# Shaping a minibinder for a phosphomevalonate dehydratase small subunit-like domain

How can a small protein cover an oily patch without leaving the polar groups around it short of partners? That is the problem posed by this site on a bacterial protein containing a phosphomevalonate dehydratase small subunit-like domain. One target helix presents leucine, isoleucine and valine side chains, while serines, a glutamine and positively charged arginines lie nearby.

The target's sequence is: MIELRGRGIVPGVAEAPALVTHEPISGFGGIDVATGTIIEPRHELFGVCFTGRVLVFPGAKGSSGWSGFFQSTRLMGTAPAAMVFDVLTTKAVLGAIVTRVPTVVQAVPSALDVVRTGDVVRVDGTSGLIQVRCDDARTLRSSGDDDGSFTQWKTSSDRR

The starting design is an 88-residue minibinder: DEELLKEGNEEFAEKIEKLAAIFKKSGVSPMISLEVAYKLYLFYLLNGGKLTEKDIDKAVEKAKEEFGFSEKELKTIRKGMLKVRKEL

This is the structural model for those sequences.
């Protein structure tokens, strides 16, 4: 298990499989609120449902209506289980708050560098703690730092 | 931005949603009403918990700059802001 810590901005705890993207997410033209699905045609997650997932993404992009689109996912019952992102914009932060799902921002190291789609992630928006259940190869990856109390989380496939 | 990241996020969300409803009823797009309400509420908090008509004029000008509203849209925005001022 890997632990990350960021700033909790929406309290609560959720544990669910992660859905990770390195591309910002739009509201208008970016998601379908009724299905909880990415609908931007060239987005790397096009056609993928985020409902009930720990959604890990860089931040919001697009028009000022972003927070309203994500609020609508709560009202429709299609919201993610939690949100984790790095880039603070008014629309993303307000969107997380009005969607009312546990949210942690600006984790260190970045959740985008640690979490893979399908990892079971526990997000504690109260404390800012993120706990990532990943395969043993990522938790056992060695480096020049072999302190037994701190285990590297990268796999051996990340070799040089 | 610090006020957004503090305590009572559920109470804050309810406050913003209530203020956004005032903008919606004034004719502001439902999709942007939350963000307009938030911006005005943040201005109110940073202004020591008060909004004069002069402050509303400033808030309208900021909204024009940030959202690119037309003159017609700005009239609707200003109307909503004056109503929100009465609620605050």
């Amino acid at each position: 298990m890997i632990e990350l810590r960021g700033r909790g901005i929406v309290p609560g705890v959720a544990e669910a499989p992660a859905l990770v993207t390195h591309e910002p997410i739009s509201g208008f033209g970016g998601i379908d609120v009724a299905t909880g699905t990415i609908i931007e045609p060239r987005h790397e997650l096009f056609g993928v449902c985020f409902t009930g997932r720990v959604l890990v993404f860089p931040g919001a992009k697009g028009s000022s209506g972003w927070s309203g689109f994500f609020q609508s996912t709560r009202l429709m019952g299609t919201a993610p289980a939690a949100m984790v992102f790095d880039v603070l914009t008014t629309k993303a932060v307000l969107g997380a708050i009005v969607t009312r799902v546990p949210t942690v921002v600006q984790a260190v190291p970045s959740a985008l560098d640690v979490v893979r789609t399908g990892d079971v992630v526990r997000v504690d928006g109260t404390s800012g703690l993120i706990q990532v259940r990943c395969d043993d190869a990522r938790t056992l990856r060695s480096s020049g730092d072999d302190d037994g109390s701190f285990t590297q989380w990268k796999t051996s496939s990340d070799r040089r | 931005d610090e006020e957004l990241l503090k305590e009572g996020n559920e109470e804050f969300a309810e406050k913003i949603e209530k203020l956004a409803a005032i903008f919606k009823k004034s004719g502001v797009s439902p999709m942007i009403s939350l963000e307009v309400a938030y911006k005005l509420y943040l201005f109110y908090l940073l202004n020591g918990g008060k909004l004069t008509e002069k402050d509303i004029d400033k808030a309208v000008e900021k909204a024009k700059e940030e959202f690119g509203f037309s003159e017609k849209e700005l009239k609707t925005i200003r109307k909503g802001m004056l109503k929100v001022r009465k609620e605050l």

All structures and binding outcomes here come from a computer model, and none has been measured in the laboratory. Each mutant is made from the best design so far and compared with it, and its changes are kept only if it is predicted to bind better.

## The binder's first two helices

What happens when A13W puts a large ring on the binder's first helix? The mutant is predicted to bind worse. A13 rests against the target's I97, and with tryptophan there the model cannot place the binder reliably. Although both side chains are nonpolar, a spot that suits a methyl group probably lacks room for an indole.

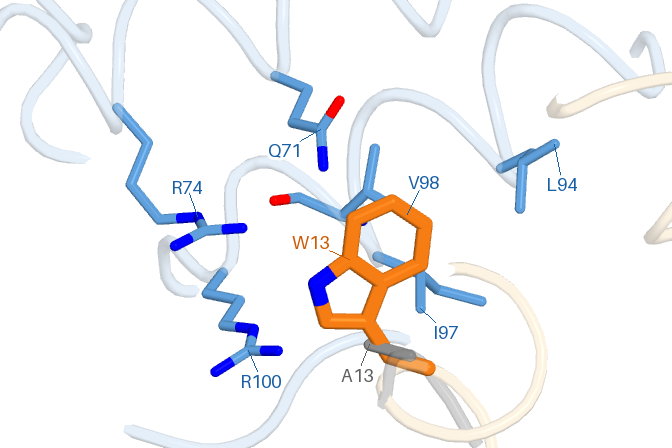
A13W is laid onto the earlier pose, with the old side chain in gray, the new one in orange and target residues, including I97, V98 and R100, in blue. Here and below, any dashes link polar atoms that lie close in one sampled model; the text counts only contacts that most of the models share.

Can the second helix trade one aromatic residue for another, as in Y38W? This change is also predicted to make binding worse. Y38 lies against T90 and L94 of the target, whereas the mutant has no dependable docked arrangement. The wider ring may fit poorly, or the hydroxyl may be missed.

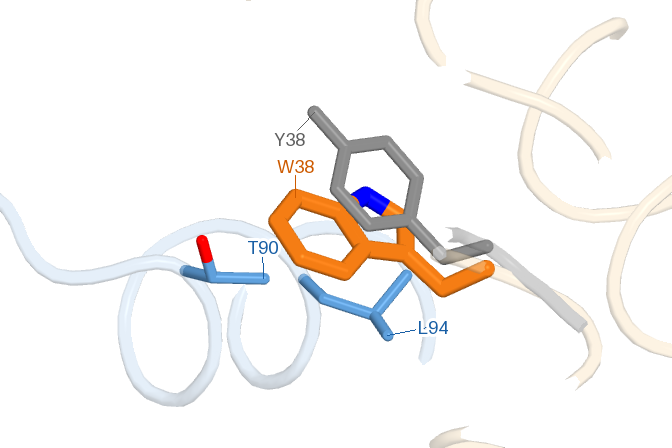
Y38W is overlaid on the earlier pose beside target T90 and L94.

What if E35L replaces an acid on that helix with an oily side chain? Predicted binding is worse, so the starting design stands. E35 touches the target's S64, S67, K91 and L94, and hydrogen-bonds to the S67 side chain and the backbone of G65 and S67. Leucine cannot make such bonds, which may be why the binder's placement becomes uncertain.

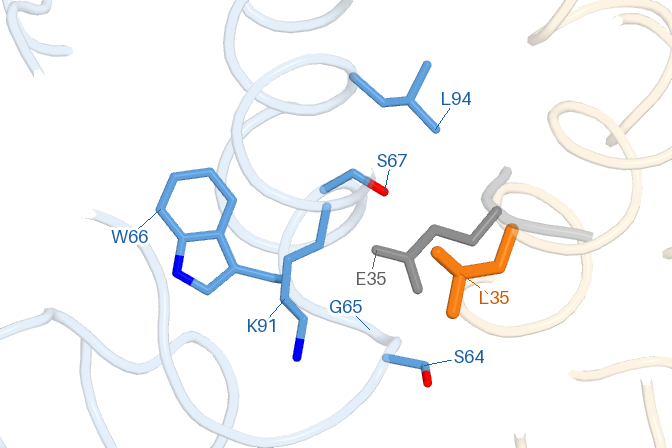
E35L is shown on the earlier pose with target S64, G65, S67, K91 and L94.

Does shortening an acid on the first helix by one carbon, E14D, make a difference? The mutant is predicted to bind far better and becomes the best design so far. E14 only grazes the target's R100, but D14 forms a salt bridge with it, plausibly because the shorter chain holds its charge in a more useful place. The gain comes even though binder M31 loses contact with target G68, and binder E35 loses a hydrogen bond to target S67.

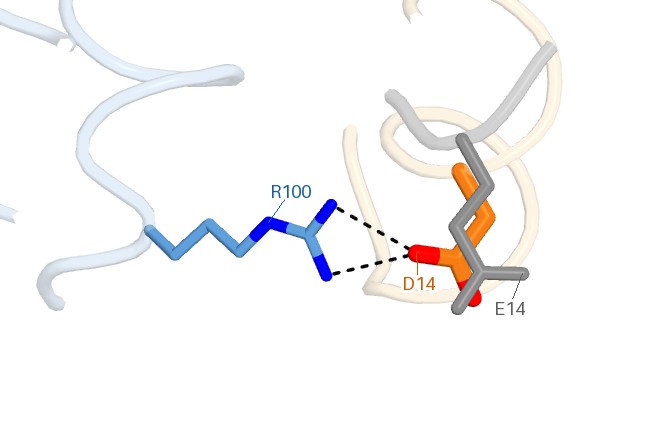
E14D appears next to target R100.

With D14 in place, how does E35Y fare? It is predicted to bind far worse. In the best design so far, E35 nestles against target S64, K91 and L94, while the tyrosine version yields no trustworthy complex. Together with the leucine result, this suggests that the largely polar recess prefers a flexible acid to an uncharged, bulky group.

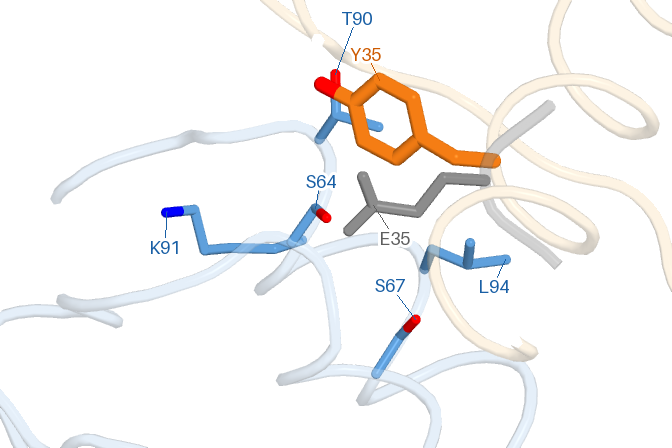
E35Y is set on the earlier pose among target S64, S67, T90, K91 and L94.

Suppose N9Y+Y38V adds a ring to the binder's opening loop and takes one from its second helix? The pair is predicted to bind much worse. N9 touches target P11, but Y9 finds no lasting partner, and V38 keeps the contact with target L94 while giving up T90. The binder also shifts, and its A13 leaves target I97. Either change could be responsible.

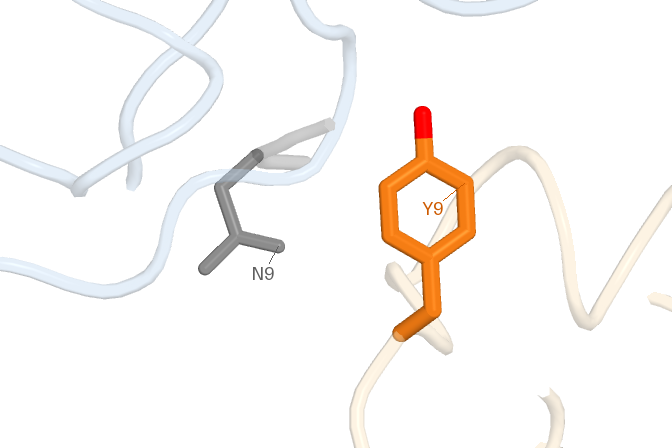
N9Y is shown with the old binder laid onto the new pose and no target residue near enough to draw.

## The arginine edge and the serine loop

What does D14A do on the binder's first helix? It is predicted to make binding far worse. Alanine cannot form the salt bridge that D14 makes with target R100, and the model no longer settles on a binding position. Of the three residues tried here, aspartate appears to offer the best combination of charge and reach.

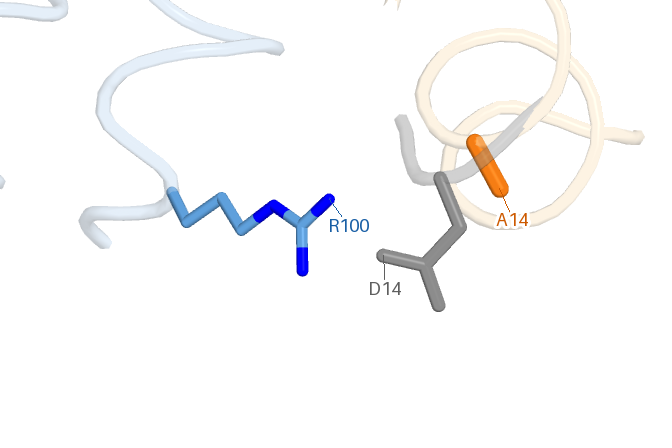
D14A is drawn with target R100.

Could a ring serve one helical turn further along, with E17Y? Far worse binding is predicted. The binder's E17 forms salt bridges with target R74 and R100 and a hydrogen bond with Q71, whereas the mutant cannot be docked with any certainty. Tyrosine can hydrogen-bond, but it brings bulk and none of the negative charge that the arginines presumably favor.

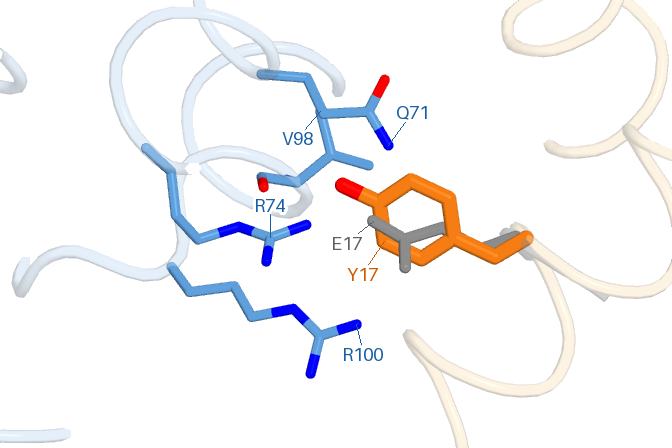
E17Y is placed on the earlier pose near target Q71, R74, V98 and R100.

Over on the binder's third helix, what comes of adding a hydroxyl with F67Y? This mutant is predicted to bind better, and Y67 is carried forward with D14. F67 sits against S64 in a target loop, while Y67 only brushes it. A more polar ring might suit this edge, but the contacts do not explain the gain.

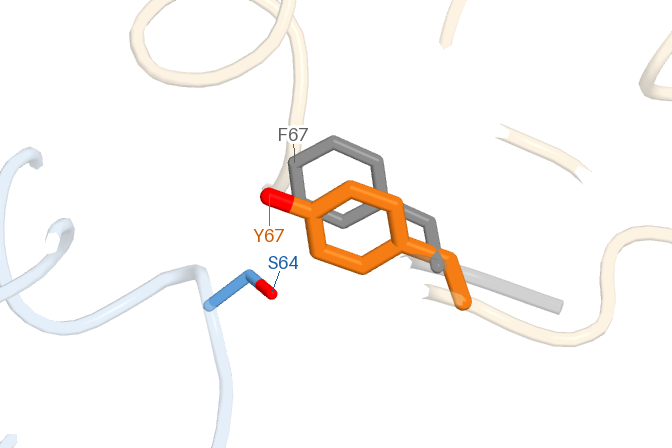
F67Y is seen beside target S64.

## The target's oily helix and its neighbors

Would more hydrophobic surface, from N9L+Y38W, suit the site? The prediction is for much worse binding. Beforehand, binder N9 meets target P11 and Y38 spreads across target T90, L94 and I97; afterward, the complex is too uncertain to read. Y38W was unfavorable alone in the starting design, making it a reasonable suspect, but the effect of N9L is not isolated.

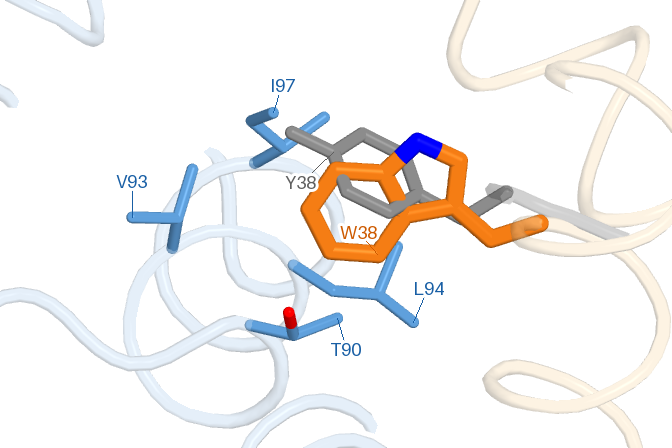
Y38W is pictured with target T90, V93, L94 and I97.

How about two neutral amides, E17Q+Y67N? Together they are predicted to bind far worse. Glutamine keeps the shape of E17 but cannot form its salt bridges to target R74 and R100, and asparagine removes the ring that skims target S64. No reliable arrangement emerges. The lost charge is a likely cause, though Y67N may contribute.

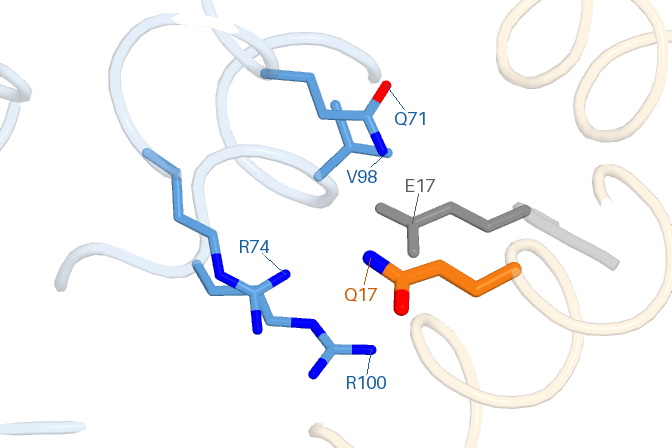
E17Q is shown among target Q71, R74, V98 and R100.

What if F12N+E17S puts two small polar residues on the first helix? Again the mutant is predicted to bind far worse. F12 leans on target I97, and E17 engages target Q71, R74 and R100. With both replaced, the model is unsure where the binder belongs. An oily contact and a charge disappear together, so their effects cannot be separated.

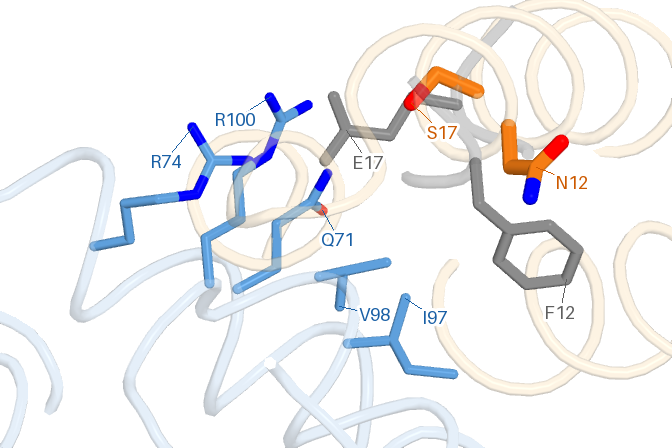
F12N+E17S is laid onto the earlier pose with target Q71, R74, I97, V98 and R100.

Is the answer different if that phenylalanine gives way to another nonpolar residue, in F12I? Predicted binding is still much worse. Unlike F12, I12 keeps no consistent contact with I97 or any other target residue. The binder shifts: its E2 gains a salt bridge to target R7 and its L34 meets target Q71, while its E35 leaves target T90. Oiliness alone seems insufficient here, and the ring's reach or flat shape probably matters.

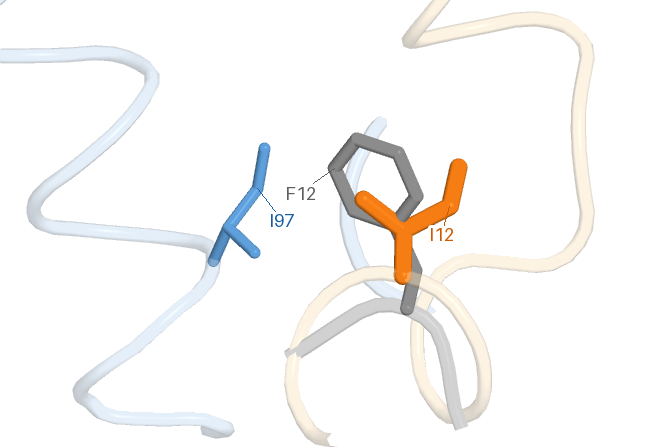
F12I is drawn next to target I97.

Can isoleucine instead take the place of the nearby glutamate, through E17I? The mutant is predicted to bind far worse. A hydrocarbon side chain can reproduce neither the hydrogen bond to target Q71 nor the salt bridges to R74 and R100, and the binder's position becomes doubtful. Every replacement tried for E17 removes its charge, which points to the carboxylate as the feature that counts.

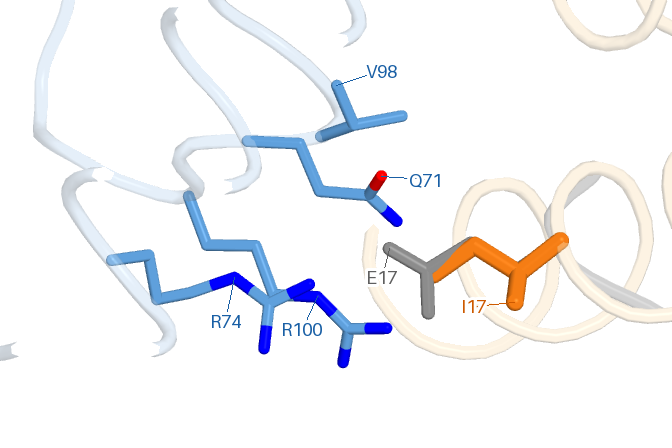
E17I is superimposed on the earlier pose beside target Q71, R74, V98 and R100.

## The rim near the binder's N-terminus

What does a large ring do early in the first helix, with E10W? It leaves the design predicted to bind much worse. E10 makes only glancing contact with target R100, while W10 lies against both V10 and R100. Elsewhere, binder L5 loses target R7 and binder A13 loses R100. The ring may win its contacts at its neighbors' expense, and it also removes a negative charge near an arginine.

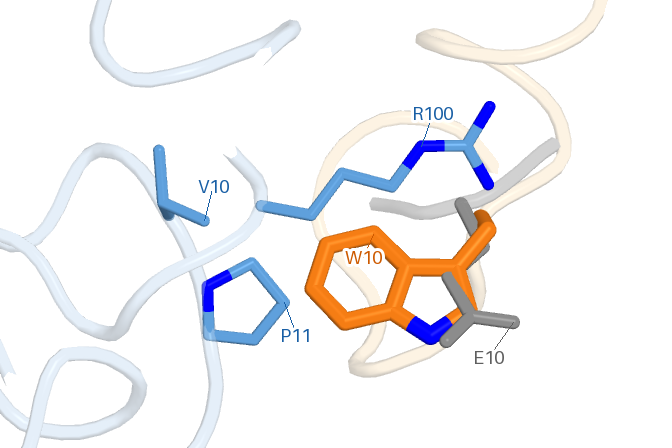
E10W is shown with target V10, P11 and R100.

And what about two tyrosines in the binder's opening loop, L4Y+E7Y? This mutant is predicted to bind better, and both changes are kept. In the best design so far, neither L4 nor E7 has a persistent target partner. Y4 now lightly touches target L88, and Y7 does the same at I97. The rings may shelter the edge of the oily patch, but such faint contacts explain little, and neither change can be credited alone.

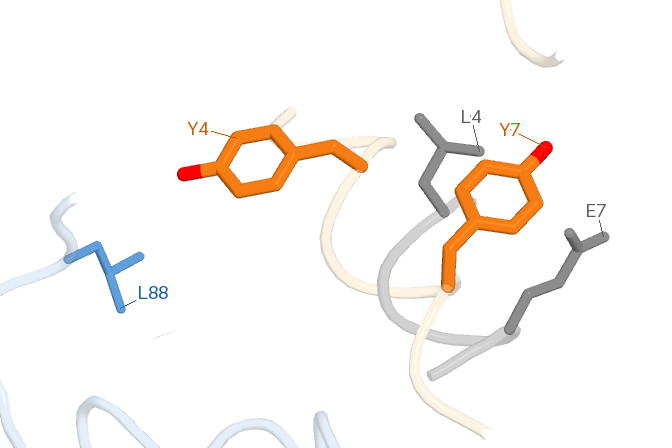
L4Y+E7Y is pictured with target L88.

## The whole interface

The best design overall carries L4Y+E7Y+E14D+F67Y and is predicted to bind far better than the starting design, with a confidently modelled interface.

Its sequence is: DEEYLKYGNEEFADKIEKLAAIFKKSGVSPMISLEVAYKLYLFYLLNGGKLTEKDIDKAVEKAKEEYGFSEKELKTIRKGMLKVRKEL

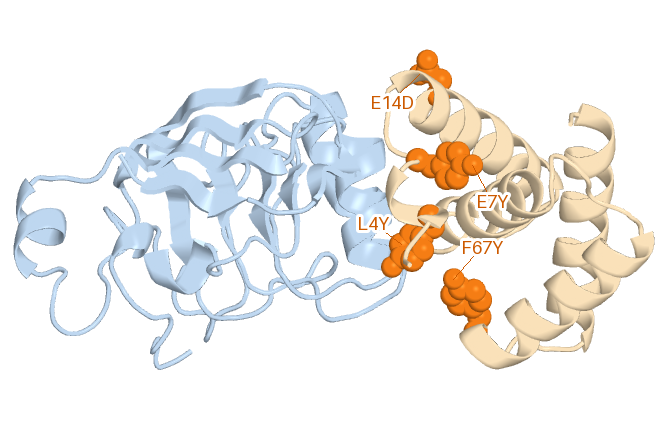
The whole complex shows the target in pale blue and the binder in pale orange, with side chains that differ from the start as orange spheres.

So what does this target want from a binder? The predictions favor well-placed acids facing its arginines: an aspartate at binder position 14 for target R100, and a glutamate at 17 for target R74, R100 and Q71. Binder E2 also pairs with target R7, though it is never varied. At position 35, which in this design meets target S64, T90 and L94, glutamate is preferred to leucine or tyrosine.

Against the target's oily helix, the predictions favor a close match of shape: phenylalanine at binder position 12 and a small alanine at 13 beside target I97, and tyrosine at 38 across target T90, L94 and I97. Binder L5, N9, M31, L34 and K39 complete the surface, but none is tested alone. At the margins, tyrosine is favored at 67 and as a pair at 4 and 7.

The predictions argue against removing the acids at binder positions 14, 17 or 35, exchanging the ring at 12 for isoleucine, or putting tryptophan at 10, 13 or 38.